# Side-chain swaps in a minibinder against a bacterial peroxiredoxin

The target is a peroxiredoxin from the Terrabacteria group, possibly a single domain of the full protein. The binder is a helical miniprotein of 90 residues.

Target sequence: MSSKVVINLATGLEDAERVMIAFLVGGAATARGKQVAMFLTKDAVHLAVPGKAAGSPCEGCPPIERLFEQYADGGGELLVCPICVTARGLDGTEFAANARIAGATPLWEWIGDEPATVFSY

Starting binder: SEEEYRATRKQLINILRNLLRRVKDKEDQRIIARAIELLEKGEIEKISKEDKIRIFRLMKKFGFKGKRLLRKAKKLGDKEAVEIAKEIFK

Predicted complex (target, then binder):
Amino acid sequence: MSSKVVINLATGLEDAERVMIAFLVGGAATARGKQVAMFLTKDAVHLAVPGKAAGSPCEGCPPIERLFEQYADGGGELLVCPICVTARGLDGTEFAANARIAGATPLWEWIGDEPATVFSY
Amino acid sequence: SEEEYRATRKQLINILRNLLRRVKDKEDQRIIARAIELLEKGEIEKISKEDKIRIFRLMKKFGFKGKRLLRKAKKLGDKEAVEIAKEIFK
């Protein structure tokens, strides 16, 4: 029985609806009590900076800051790719409470020997 | 409901796992790991008051939001944890 979920999110607010969907899927998983790691790469790493995951992705859509908070409240974790952080000048940045610097090796350590359901955005 | 209680317990366990990954002090790690074990067994009442206080202080130190933690303690029916959270996060 899989209780682990990995969400790959490689898109930042340049595609806000994709960010919304990633957090909706992640939030629904945490609401069921699943362990969720959202692996942030490329421009998605900005979302881990407090206040950056924000805005209305579309008319009638929930605000991203609400979805971010729901994900965090459910115990959702953000794994922030260190190479992508350095490439964007974010070294030393204070990230959200549920975020940590973690590349591929710590991601695999998080998965361990357990099966994980994977979603990619 | 019983479904909501179980989901809340799992969410708290996941938050504690996130905290455990950030805490460096070995004694604090042992306290958090034991709390996770007891919660997984459904034995929340066996978590000592001193350990609850230390865990909530660590949660505050690492930026976890007290209002949300207070709500989870209420949903779990842990009056001791509610009082500790009110004191630490006021």

The site centers on two stretches of the target, T30 to Q35 and A72 to E77, each running from the end of a helix through a glycine-containing loop into a strand. Target residues A96 to R100 lie alongside. This surface offers exposed backbone for hydrogen bonding, along with the charged side chains of D73, E77 and R100.

The starting binder meets it mainly with helix 1, where Q11, N14, N18 and R22 hydrogen-bond to target backbone and R21 forms a salt bridge with target E77. From helix 4, binder R68 and K72 reach target D73.

Every structure and ranking here reflects a computer prediction of the interface, not an experiment. Each mutant is made from the best design so far, the incumbent, and is compared with it.

1. N18I, in helix 1, ranks better than the starting design. The asparagine hydrogen-bonds to the backbone of target G75 and rests against target E77. Isoleucine gives up that bond but packs against target G75, E77 and N98, which suggests that a nonpolar side chain covering this patch is worth more than the polar link. The mutant becomes the incumbent.

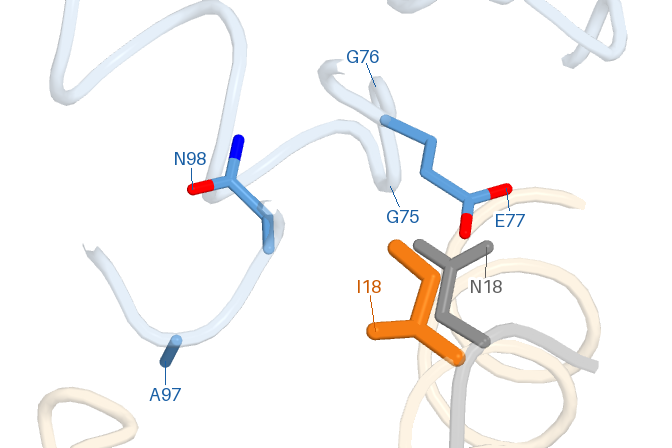
The N18I swap, with the old side chain in gray, the new one in orange, and target residues including G75, E77 and N98 in blue. Here and below, any dashes link polar atoms that lie close in one sampled model; the text counts only contacts that most of the models share.

2. I15Y, also in helix 1, gives a poorer predicted binder. Isoleucine only grazes target A72, D73 and G75, whereas tyrosine lies against D73 and G75 and hydrogen-bonds to the D73 backbone. Nearby, binder R17 gains contact with target Q35, but binder N14 loses its bond to the backbone of target G33. The large ring may make its contacts at the expense of a neighbor's fit.

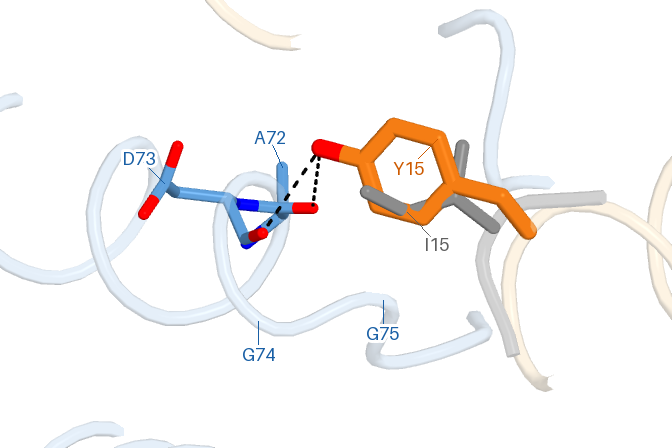
I15Y beside target A72, D73, G74 and G75.

3. K72Y, in helix 4, ranks worse. Lysine packs against target D73, pairs with its charge and hydrogen-bonds to its backbone; tyrosine keeps only the backbone bond. Binder R68 shifts its salt bridge from target E69 to D73, and binder Q11 loses a bond to the backbone of target A31. A slender, flexible cation seems to suit this acidic spot better than an aromatic ring does.

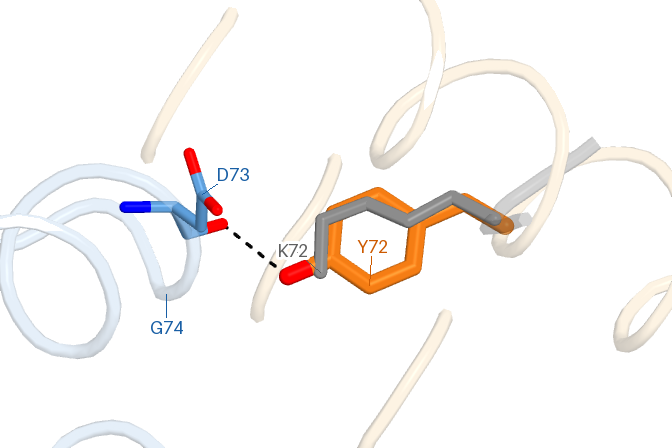
K72Y with target D73 and G74.

4. R68H/K72Y changes two helix 4 positions and ranks worse than the incumbent. Histidine replaces the arginine's salt bridge to target E69 with hydrogen bonds to target E69 and D73, while tyrosine again holds only the D73 backbone. Binder R71 gains a salt bridge to target D73, and binder Q11 again loses its bond to target A31. The histidine does not rescue K72Y, though its own effect cannot be read from this pair.

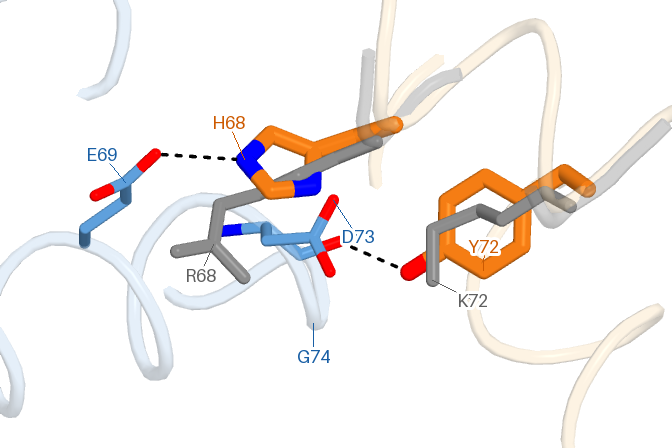
R68H/K72Y near target E69, D73 and G74.

5. With N14T, in the middle of helix 1, the design ranks far worse. The asparagine hydrogen-bonds to the backbone of target G33 and K34 and nestles against target Q35 and G75, linking both central stretches of the site. The mutant cannot be placed reliably on the target, so it has no contacts to compare. Plausibly, the shorter, branched threonine cannot reach the backbone as the amide does.

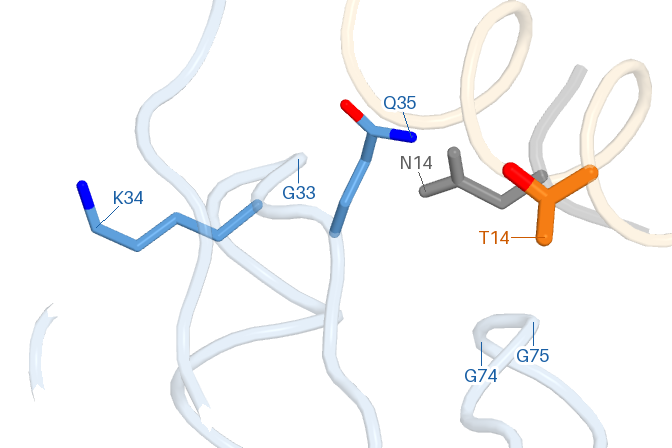
N14T with target G33, K34, Q35 and G75.

6. R68A, in helix 4, yields a better predicted binder. The arginine touches target E69 and D73 and forms a salt bridge with E69, while alanine simply sits against D73. Binder R71 takes over the salt bridge to target D73 from binder K72, which also stops packing there, and binder I15 replaces I18 against target G75. Removing the long side chain may let both helices settle more favorably. R68A joins N18I in the incumbent.

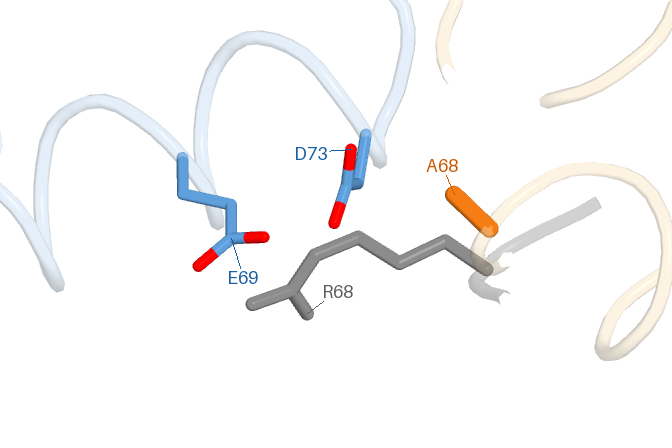
R68A next to target E69 and D73.

7. K10Q, in helix 1, leaves the ranking about the same. Lysine and glutamine both lie against target G33. Glycine offers no charged partner, so the positive charge at this binder position appears dispensable. The incumbent is retained.

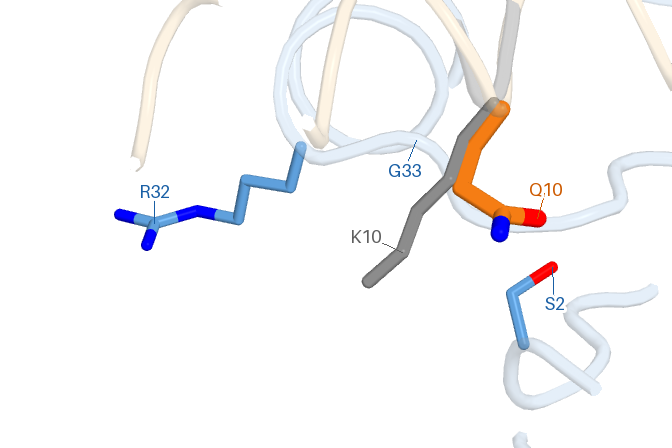
K10Q with target S2, R32 and G33.

8. F62I, in helix 3, ranks about level with the incumbent. Either side chain only brushes target A97, as befits a position at the rim of the interface. Binder I18 regains contact with target G75 without evident benefit, and the swap is not kept.

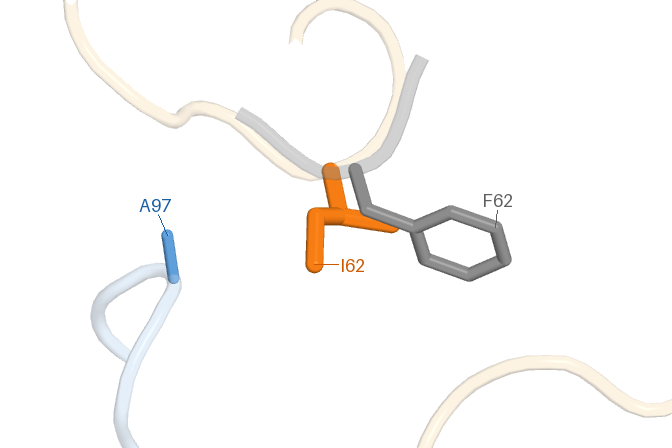
F62I beside target A97.

9. The helix 1 pair I18V/R22Q ranks worse. Valine still contacts target E77 and N98, and glutamine preserves the arginine's hydrogen bond to the backbone of target A97. The losses are elsewhere: binder I15 leaves target G75, and F64, in a binder loop, leaves target A97. The smaller side chains may seat the helix less snugly, but the cost cannot be assigned to either swap alone.

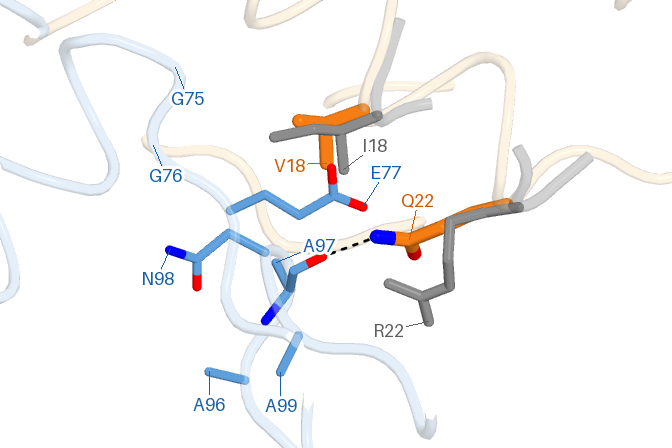
I18V/R22Q among target G75, E77, A97 and N98.

10. I15H makes a poorer predicted binder. In this incumbent, the isoleucine rests on target G75. Histidine keeps that contact, leans on target D73 and bonds to its backbone, much as tyrosine does. Binder K65 gains a salt bridge with target E69, but binder F64 loses target A97. A polar ring may fit against this tight target loop less well than a compact aliphatic group, despite the added contacts.

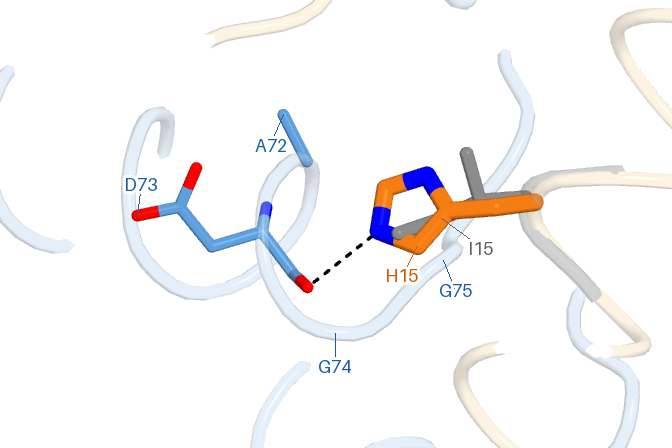
I15H with target A72, D73, G74 and G75.

11. A7I/K10N, near the start of helix 1, ranks better. Alanine scarcely reaches target A31 and G33, whereas isoleucine packs against target R32. Asparagine keeps the lysine's contact with target G33, and binder R17 gains a hydrogen bond to target Q35. Added nonpolar surface at position 7 is a reasonable explanation, but neither swap is tested alone. Both pass into the incumbent.

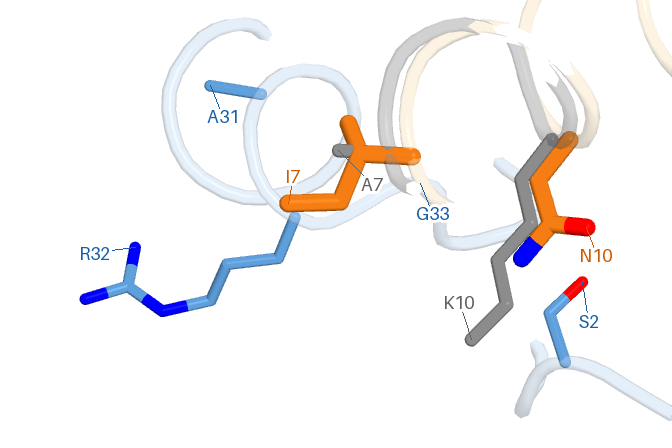
A7I/K10N near target A31, R32 and G33.

12. I15H, now made in the updated incumbent, ranks worse. Histidine again adds packing and a backbone hydrogen bond at target D73 to the isoleucine's contact with target G75. Binder F64 again parts from target A97, and binder R71 loses its salt bridge to target D73. The same outcome in a different background suggests that the difficulty belongs to position 15 itself.

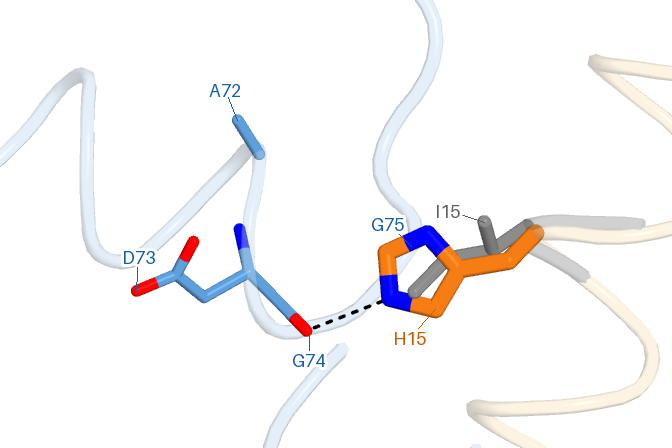
I15H alongside the target stretch from A72 to G75.

13. K72R keeps the positive charge in helix 4 and is a poorer predicted binder. Lysine and arginine both hydrogen-bond to the backbone of target D73, but the mutant lacks the salt bridge from binder R71 to that aspartate. The broader guanidinium group may disturb its neighbor. Like K72Y, this result points to a preference for lysine's narrow shape.

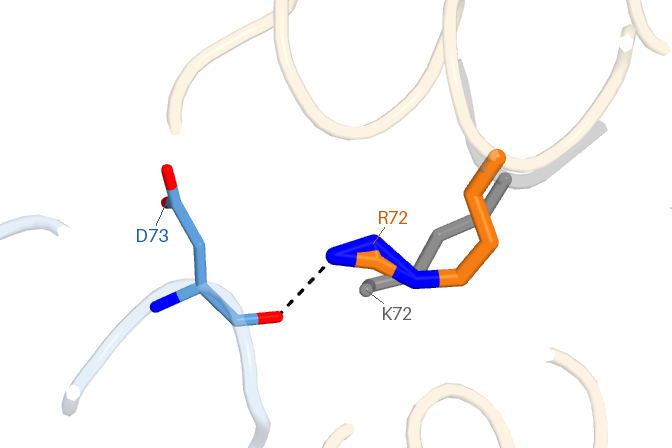
K72R beside target D73.

14. Swapping N14L lowers the ranking. Leucine still touches target Q35, but lacks the asparagine's bond to the backbone of target K34 and its contact with target G75. Along the helix, binder N10, I15 and R17 lose their contacts with target G33, G75 and Q35, respectively. Leucine has roughly the right size without polarity, and threonine has polarity without the reach, so the position probably needs both.

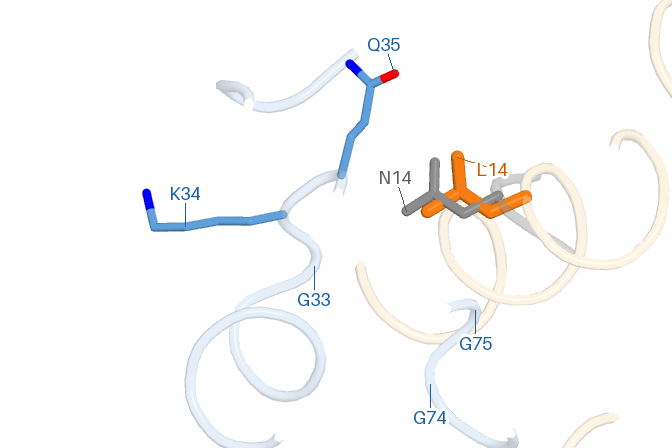
N14L with target G33, K34, Q35 and G75.

15. I15H/F62Y, spanning helices 1 and 3, ranks worse. Histidine retains the contact with target G75 and adds packing and a backbone bond at target D73, while tyrosine, like phenylalanine, only skims target A97. Binder F64 loses target A97, and binder R71 loses its salt bridge. I15H alone produces the same losses in this incumbent, so it is the likely cause.

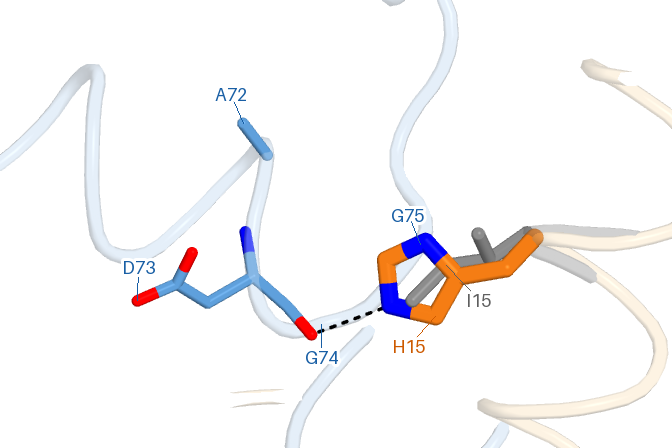
The I15H swap near target A72, D73, G74 and G75.

16. K49R, in helix 3, makes no appreciable difference to the ranking. Neither side chain has a lasting contact with the target, and exchanging one cation for another away from the site would be expected to matter little. The incumbent stands.

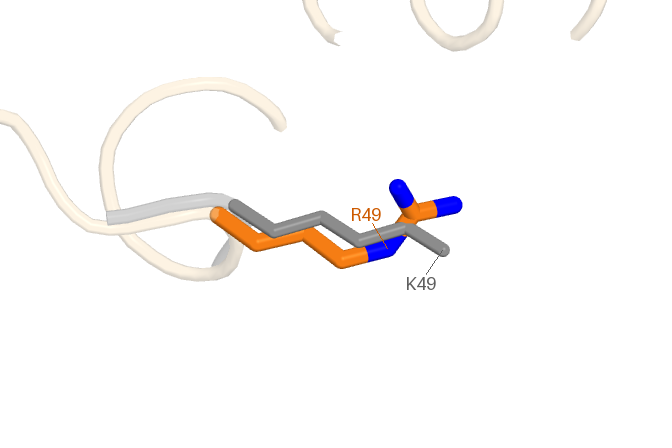
K49R, with no target residue near enough to be drawn.

17. Q11S/R71F, in helices 1 and 4, is a far poorer predicted binder. Serine stays against target G74 but lacks the glutamine's hydrogen bond to the backbone of target T30, presumably because it is too short. Phenylalanine gives up the arginine's salt bridge with target D73 and finds no stable contact in its place. Each helix loses a polar anchor, and their shares of the large drop cannot be separated.

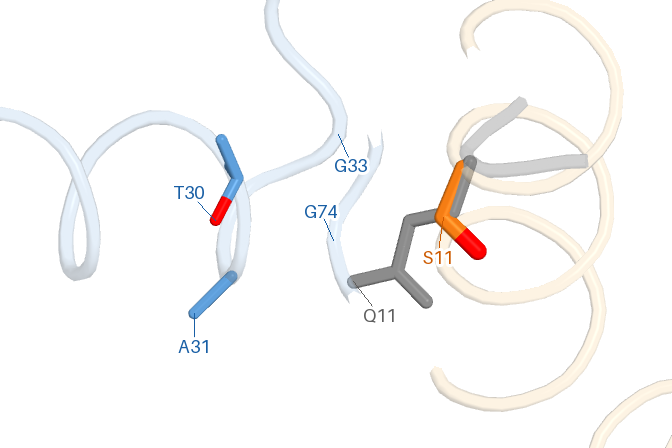
The Q11S swap with target T30, A31, G33 and G74.

The best design is mutant 11, which carries A7I/K10N/N18I/R68A. It ranks far better than the start, and its interface is predicted with confidence.

Final binder: SEEEYRITRNQLINILRILLRRVKDKEDQRIIARAIELLEKGEIEKISKEDKIRIFRLMKKFGFKGKALLRKAKKLGDKEAVEIAKEIFK

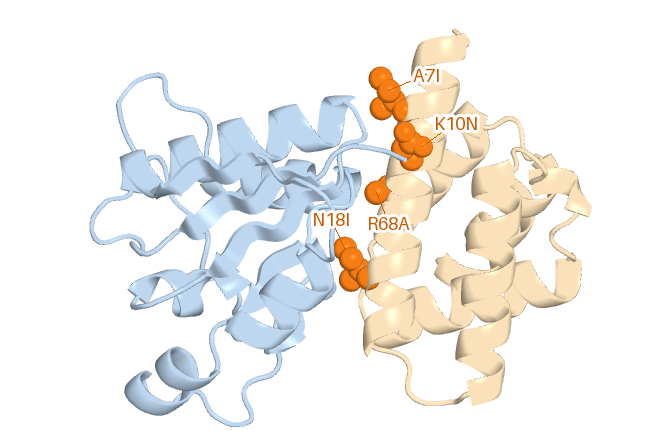
The final complex, with the target in pale blue, the binder in pale orange, and the side chains that differ from the start as orange spheres.

Against this target, the predictions favor a helix that reaches exposed backbone with polar side chains of suitable length. The clearest case is binder N14, whose amide bonds to target K34. Binder Q11 and R22 bond to the backbone of target T30 and A97, though each is changed only in a double mutant. Binder R17 and R21 add links to target Q35 and E77 whose importance is untested.

Around these polar groups, the predictions favor aliphatic packing: isoleucine at binder position 18 against target E77 and N98, at 15 against target G75 and, in company with N10, at 7 against target R32. On helix 4, they favor a small alanine at 68, with R71 pairing with the charge of target D73 and K72 holding its backbone. Binder positions 10, 49 and 62 tolerate the single swaps tried.

The changes to avoid are polar rings at binder position 15, threonine or leucine at 14, tyrosine or arginine at 72, and the pairs I18V/R22Q and Q11S/R71F. In these models a new hydrogen bond is no guarantee of improvement, and a swap is best judged together with its effect on the neighboring contacts.